A phenylalanine on one helix of the target sits in the middle of this site, flanked by methionines, with a second helix alongside adding a valine, an isoleucine and a few polar side chains. The target is a bacterial SRPBCC family protein (the sequence may be just one domain of it), and the binder is a helical minibinder of 74 residues. All structures and outcomes here are computer predictions, not measurements.

Target sequence: MIKNIRNYYKNTKVALDNNEFSYCTFEKCVLEFSGTGPVALTNCTFDKVTWTFSGPAENTLKFMKAMYHGMGEGGRQVIEKTFEEIKANNQESNAE

Starting binder: SSEDLESLYKFFLKVMAFIANGGEGGLTEEDLREMLEFYKKHPEVKKQFVEMLRSMSPELGKKYEEELEKVENS

Folding the sequences together gives this model.
């Protein structure tokens, strides 16, 4: 991972994958996540930023959208179940 | 159709993993065999998944069909 310490980004597009950002400031930036590598953001400041997806991350979201709209009630239920699992957070980690 | 919904959800998750791996793995022979059995009952789902994959990337759609064919012909 590339380390970025105390950097200032303004009016630019920043690819997040394979980067660690510590104590960085992002002003009026487009922050892009592709899902191709790890990302770490620690003690960063964000002002007027837009988050966007690309690559495998974008393809995953496109597939979910197509599932929701293109597979009838079953597809909608599958996507709703996916978000229920996300909301459950630690359902499988109950100390049992 | 609660059993069908559980199957659809399972296969949806498997196809998402296939997509995340760029069409290079994430589907076992057992996964594909189970999908093929489900697609016999619901050929519309197979068609829809293949079309969705192809619209995203012709290569993903082609790879998915090839994986299914390998198991079907084995």
């Amino acid at each position: 991972m590339i380390k970025n310490i105390r950097n200032y980004y303004k009016n630019t597009k920043v690819a997040l994958d394979n980067n660690e950002f510590s104590y960085c400031t992002f002003e009026k930036c487009v922050l892009e996540f592709s899902g191709t590598g790890p990302v770490a953001l620690t003690n960063c400041t964000f002002d007027k930023v837009t988050w966007t997806f690309s690559g495998p991350a974008e393809n995953t979201l496109k597939f979910m959208k197509a599932m929701y709209h293109g597979m009838g009630e079953g597809g909608r239920q599958v996507i709703e179940k996916t978000f229920e699992e996300i909301k459950a957070n630690n359902q499988e980690s109950n100390a049992e | 159709s609660s059993e069908d919904l559980e199957s659809l959800y399972k296969f949806f998750l498997k196809v998402m993993a296939f997509i995340a791996n760029g069409g290079e793995g994430g589907l076992t022979e057992e996964d594909l065999r189970e999908m093929l059995e489900f697609y016999k009952k619901h050929p519309e789902v197979k068609k829809q998944f293949v079309e969705m994959l192809r619209s995203m990337s012709p290569e993903l759609g082609k790879k998915y069909e090839e994986e299914l064919e390998k198991v079907e012909n084995s």

That phenylalanine is the target's F63. In the starting model, the binder's first helix lays F12, V15, M16 and I19 against it, while L5, L8 and Y9 lie along the target's G74 to K81 stretch and E6 forms a salt bridge with the target's K81. The binder's third helix supplies V45, Q48, F49, M52 and M56, which between them cover the target from N59 to M71.

Every replacement below is in the binder. Each step is compared with the parent sequence, meaning the best design up to that point.

## Step 1: V15→A

The replacement V15→A is predicted to be harmful. In the parent, the binder's V15 rests against the target's F63; with alanine there, the model cannot place the binder with confidence. That leaves no new contacts to read, but losing two methyl groups plausibly opens a gap beside the ring. Valine stays.

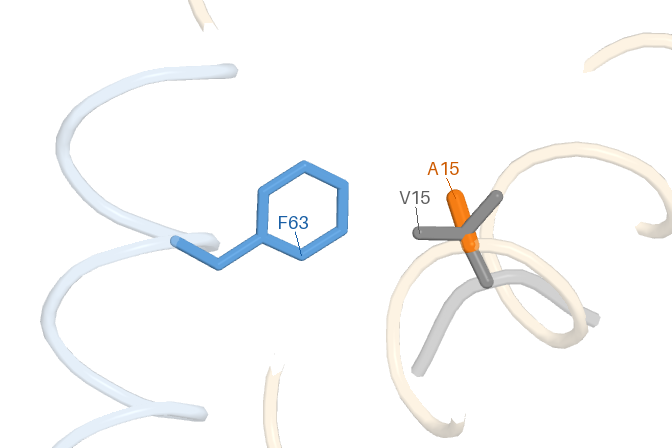
V15→A next to the target's F63, with the old side chain in gray, the new one in orange and target residues in blue. Here and below, any dashes link polar atoms that lie close in one sampled model; the description keeps to bonds found in a majority of the models.

## Step 2: L8→K

L8→K is computed to be unfavorable. The binder's leucine lies on a nonpolar patch made by the target's M67, G74 and V78, and the lysine variant has no reliable bound arrangement. The likely problem is a charged group in a place that offers it neither a partner nor much water. The parent keeps L8.

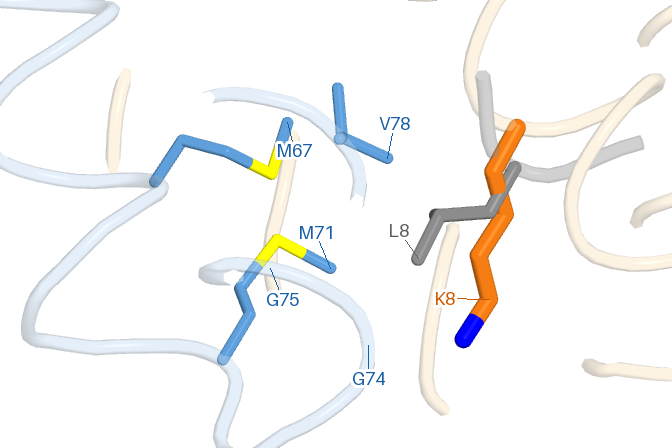
L8→K among the target's M67, M71, G74, G75 and V78.

## Step 3: A20→G

A20→G is predicted to be harmless, with essentially no change. Alanine at this spot in the binder's first helix only grazes the target's P56, and glycine does the same. The methyl group apparently contributes little, but removing it gains nothing, so A20 remains.

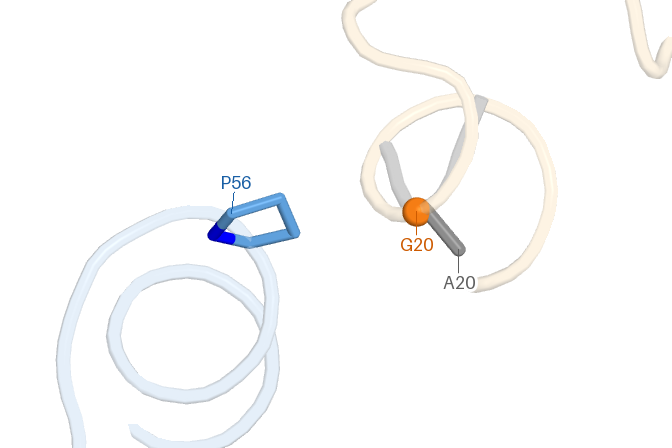
A20→G near the target's P56.

## Step 4: F12→L

With F12→L, the prediction is strongly unfavorable. The binder's F12 reaches across both target helices, meeting F63, M64 and M67 on one and V78 and I79 on the other. With leucine, the modelled docking becomes uncertain. Leucine is hydrophobic too, but it is shorter and lacks a flat ring, so it probably cannot fill this hollow. The replacement is dropped.

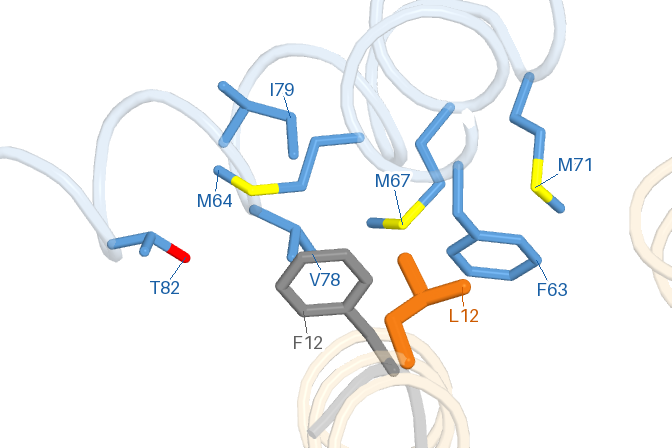
F12→L with the target's F63, M64, M67, V78, I79 and T82 around it.

## Step 5: M16→L and Q48→K

Together, M16→L and Q48→K are computed to be highly favorable. On the binder's first helix, L16 keeps the methionine's contacts with the target's F63 and M64 and also reaches T60. On the third helix, K48 leans on the target's M71 just as glutamine did.

Leucine is less flexible than methionine and may fit more snugly, while lysine can lay its hydrocarbon stem on a methionine and leave its charge in water. Neither replacement is tested alone, so the gain belongs to the pair. Both enter the parent sequence.

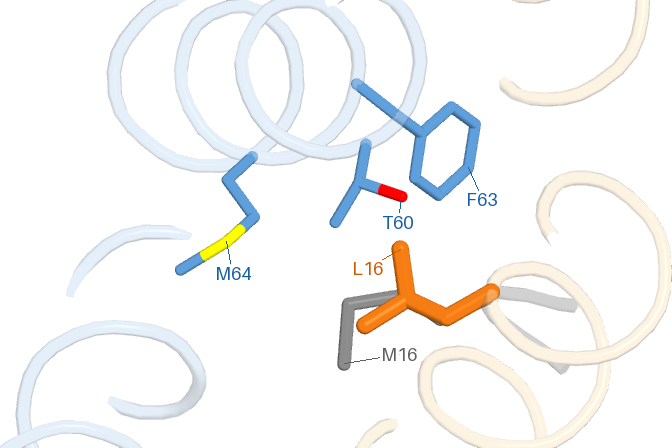
M16→L beside the target's T60, F63 and M64.

## Step 6: F49→Y

F49→Y is predicted to be very harmful. Both rings, on the binder's third helix, touch the target's F63, M67 and M71, so the contacts alone do not explain the drop. One possibility is that the added hydroxyl is buried among nonpolar groups with no hydrogen bond to compensate. F49 is retained.

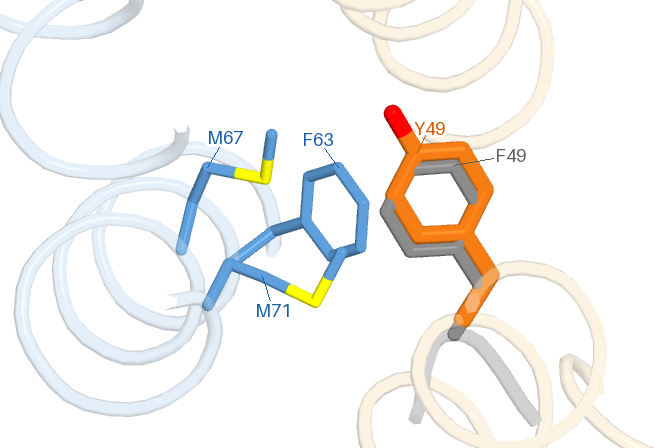
F49→Y facing the target's F63, M67 and M71.

## Step 7: A20→K

A20→K is computed to be neutral. Despite its length and charge, the binder's lysine only brushes the target's P56, as alanine does. Along with the glycine result, this suggests an edge position where a side chain can point into solvent. The parent is unchanged.

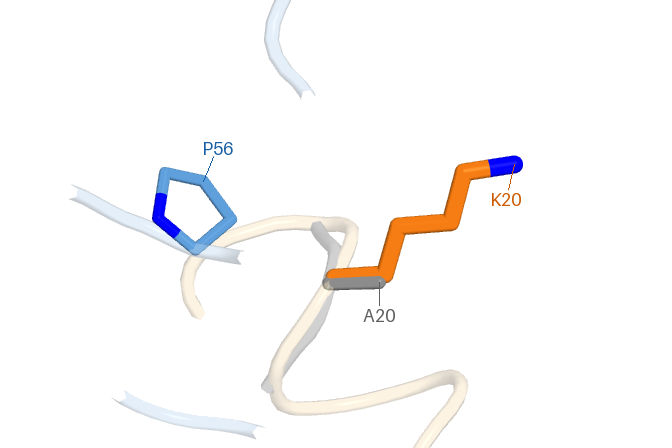
A20→K close to the target's P56.

## Step 8: I19→V

Shortening the binder's isoleucine by I19→V is predicted to be harmful. Valine still meets the target's N59 and F63, but elsewhere the binder's M56 loses its contact with the target's K62. The missing carbon may loosen the fit enough for this end of the interface to shift. Isoleucine stays.

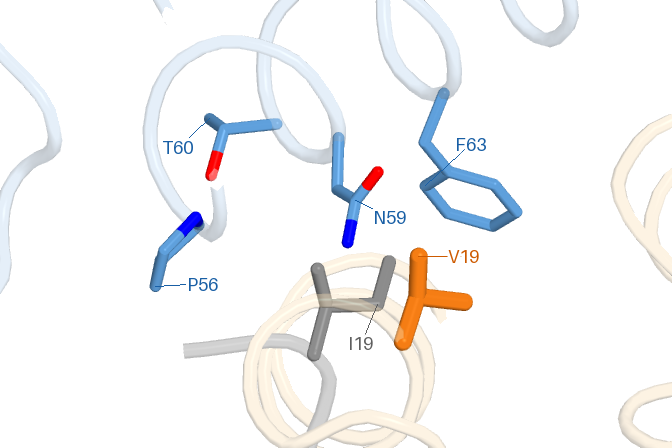
I19→V with the target's P56, N59, T60 and F63.

## Step 9: E6→T and M56→H

The combination of E6→T and M56→H is computed to be strongly unfavorable. The binder's E6 had a salt bridge to the target's K81, whereas threonine makes no lasting contact. At the other end, the binder's M56 lay against the target's N59, K62 and F63, and histidine keeps only K62.

Either the lost charge pair or the lost nonpolar cover on F63 could be responsible, and this step cannot separate them. Neither replacement is carried forward.

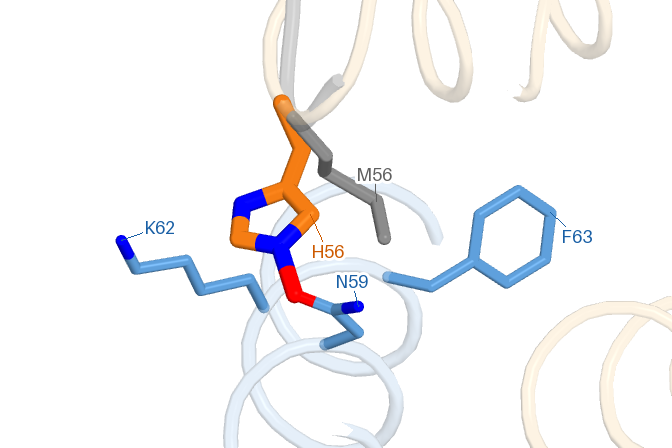
M56→H alongside the target's N59, K62 and F63.

## Step 10: I19→L and L53→I

I19→L with L53→I is predicted to be severely harmful. The binder's L19 still meets the target's F63 but no longer N59. On the third helix, I53 hardly reaches F63, where leucine sat against it, and the binder's F49 loses that ring too.

Both replacements preserve size and only move a branch point, which suggests that shape matters around F63, though the blame cannot be assigned to either one. The parent keeps I19 and L53.

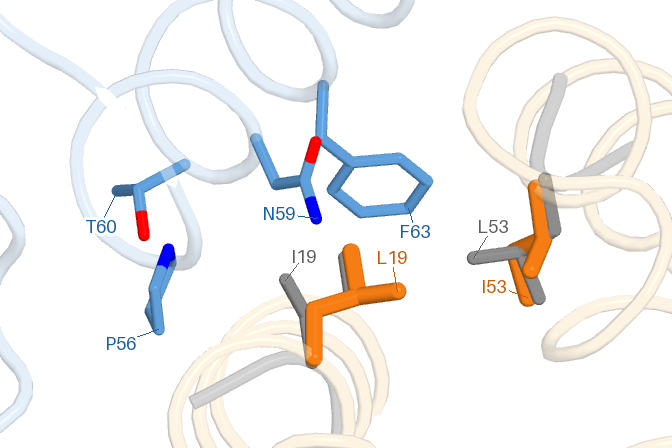
I19→L and L53→I around the target's P56, N59, T60 and F63.

## Step 11: L5→V

L5→V comes out as unfavorable in the prediction. Near the start of the binder's first helix, leucine spans the target's G74 and Q77, while valine touches only Q77. Glycine leaves a shallow dip in a helix surface, and valine seems too short to reach into it. L5 stays.

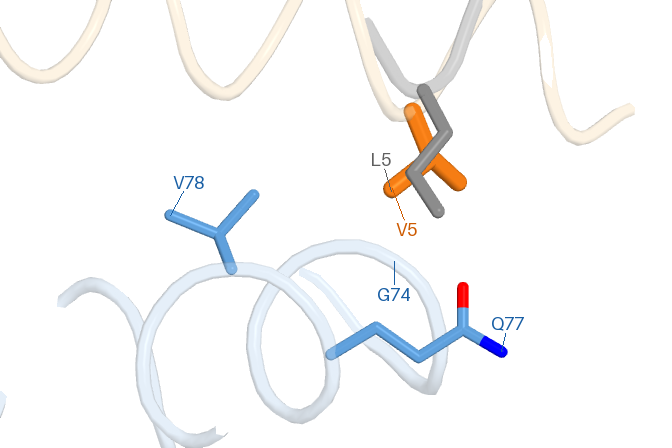
L5→V opposite the target's G74, Q77 and V78.

## Step 12: M56→V

M56→V is predicted to be helpful. The binder's valine keeps the methionine's contacts with the target's N59, K62 and F63. Elsewhere, the binder's L16 loses the target's T60 and its F49 loses F63, so the contacts give no clear reason for the gain. A compact nonpolar group may cover this spot with less flexibility to give up, and unlike the histidine tried earlier it still reaches F63. V56 joins the parent sequence.

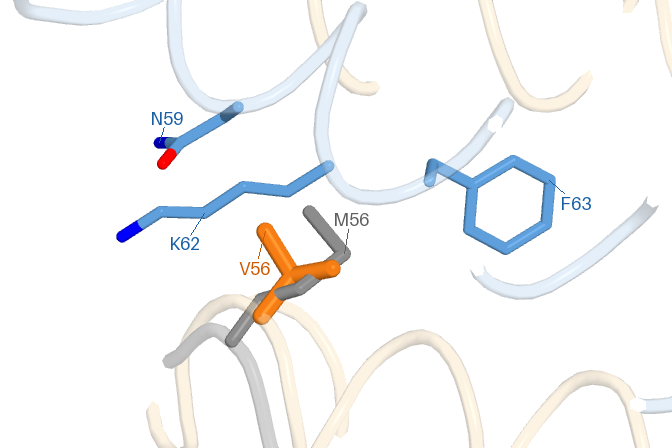
M56→V against the target's N59, K62 and F63.

## Step 13: Y9→S and L16→V

Pairing Y9→S with L16→V is computed to be unfavorable. The binder's Y9 lies over the target's V78 and K81, which serine scarcely reaches. Its L16 rests on the target's F63, while valine makes only glancing contact with T60 and F63. Both replacements pull side chains back from the target, a plausible cause, although their shares are unknown. Both are discarded.

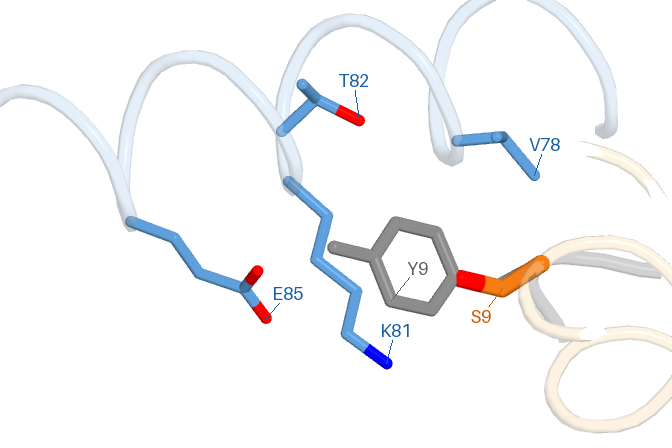
Y9→S near the target's V78, K81, T82 and E85.

## Step 14: V15→Y

For V15→Y, the predicted effect is very harmful. Tyrosine touches the target's F63 as valine did, but its neighbors in the binder rearrange: L16 loses F63, F49 regains it, and F12 picks up the target's T82. The large ring probably crowds the interface out of its preferred fit. Since alanine also fares poorly, this position seems to need an intermediate size, and V15 remains.

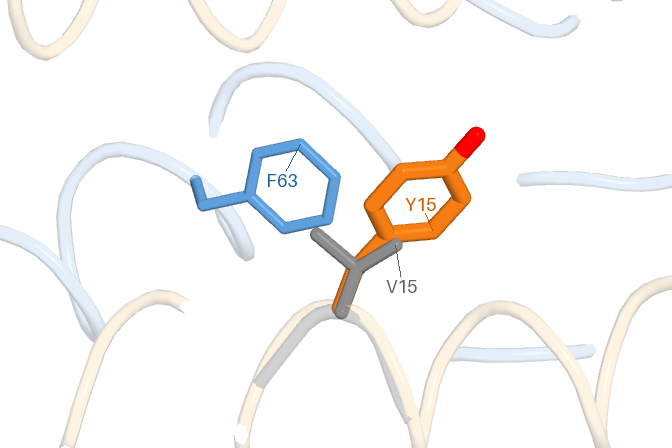
V15→Y beside the target's F63.

## Step 15: A20→G

Made on the current parent, A20→G is again predicted to be harmless. The binder's glycine skims the target's G35 as well as P56, where alanine skims only P56. Such faint contacts appear to count for little, and alanine is kept.

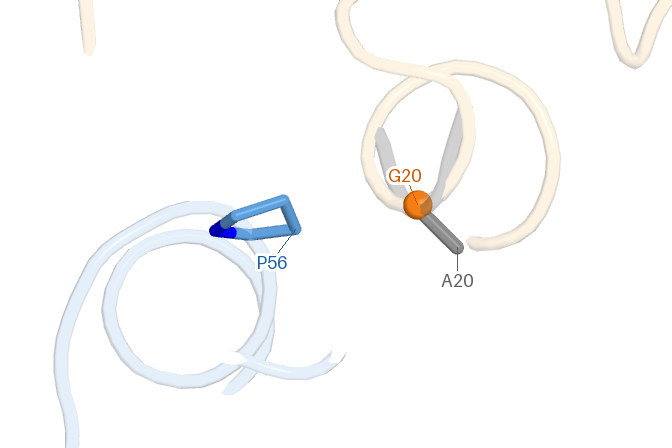
A20→G by the target's P56.

## Step 16: L5→H and F49→M

L5→H together with F49→M is computed to be unfavorable. The binder's H5 stays against the target's Q77 and forms a hydrogen bond to it, but gives up G74. The binder's M49 keeps the target's M67 and trades M71 for F63.

The new hydrogen bond is not enough to make the pair worthwhile. Losing G74 echoes the valine result at position 5, but removing the ring at 49 could matter as much. The parent takes neither.

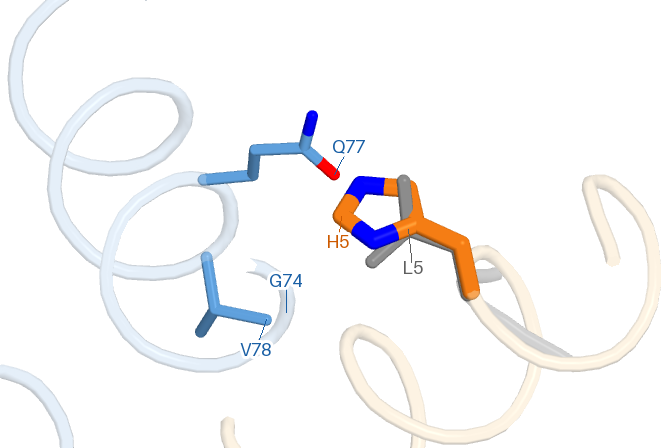
L5→H with the target's G74, Q77 and V78.

## Step 17: F12→Y

F12→Y is predicted to be helpful. The binder's tyrosine keeps the ring's contacts with the target's F63, M64, M67, V78 and I79, and adds a hydrogen bond to T82. It apparently preserves the filling that leucine could not provide while placing its hydroxyl by a polar partner. The same replacement at the binder's position 49 gains no such partner, which may explain the opposite outcomes. Y12 is carried forward.

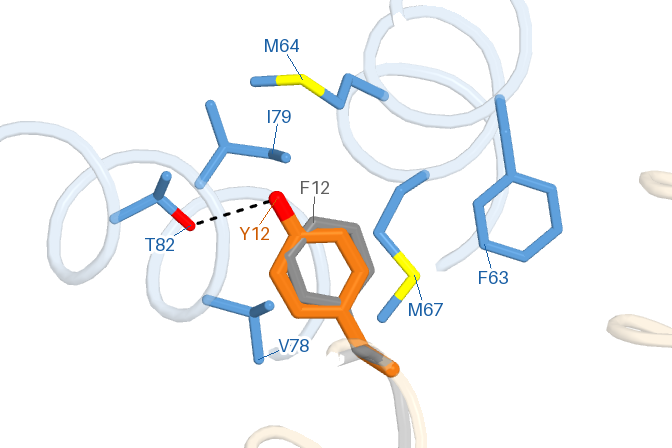
F12→Y among the target's F63, M64, M67, V78, I79 and T82.

## The resulting design

The best design overall carries F12→Y, M16→L, Q48→K and M56→V. Its predicted binding is far better than that of the starting binder, and its interface is modelled with confidence.

Final binder: SSEDLESLYKFYLKVLAFIANGGEGGLTEEDLREMLEFYKKHPEVKKKFVEMLRSVSPELGKKYEEELEKVENS

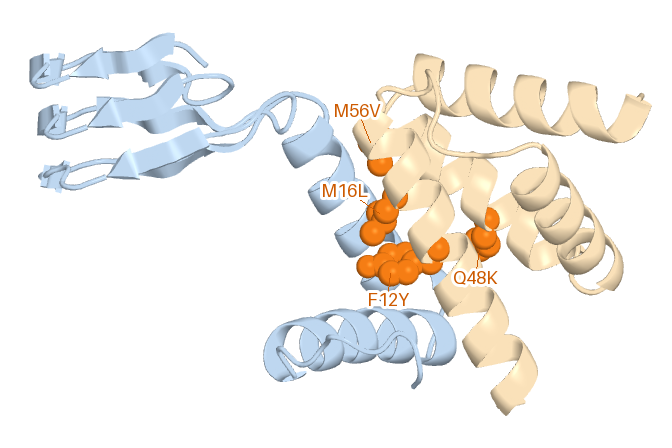
The whole final complex, with the target in pale blue, the binder in pale orange and the side chains that differ from the start as orange spheres.

## What this target wants

The predictions favor a closely fitted nonpolar surface around the target's F63 and M67. At its center is an aromatic residue at binder position 12 that spans both target helices, preferably tyrosine, whose hydroxyl can reach the target's T82.

Around the target's F63, they favor aliphatic binder residues of particular sizes: valine at 15, isoleucine at 19 and valine at 56. Leucines at 16 and 53 belong to the same cluster, though their evidence comes only from paired replacements. Along the other target helix, the binder's L5 and L8 are preferred for covering G74 and its surroundings, with Y9 lying over V78 and K81.

The target's M71 is covered by the binder's V45, K48, F49 and M52, of which V45 and M52 are never varied. The binder's E6 is retained, but its salt bridge is absent from the final model, so its value is unsettled. Binder position 20 tolerates glycine, alanine or lysine.

The predictions argue against a charge at binder position 8, a hydroxyl on the ring at 49, a bulky ring at 15, and smaller side chains at 5, 12, 15 or 19. Within the nonpolar core, they favor a polar group only where the target offers it a partner and the surrounding fit is preserved.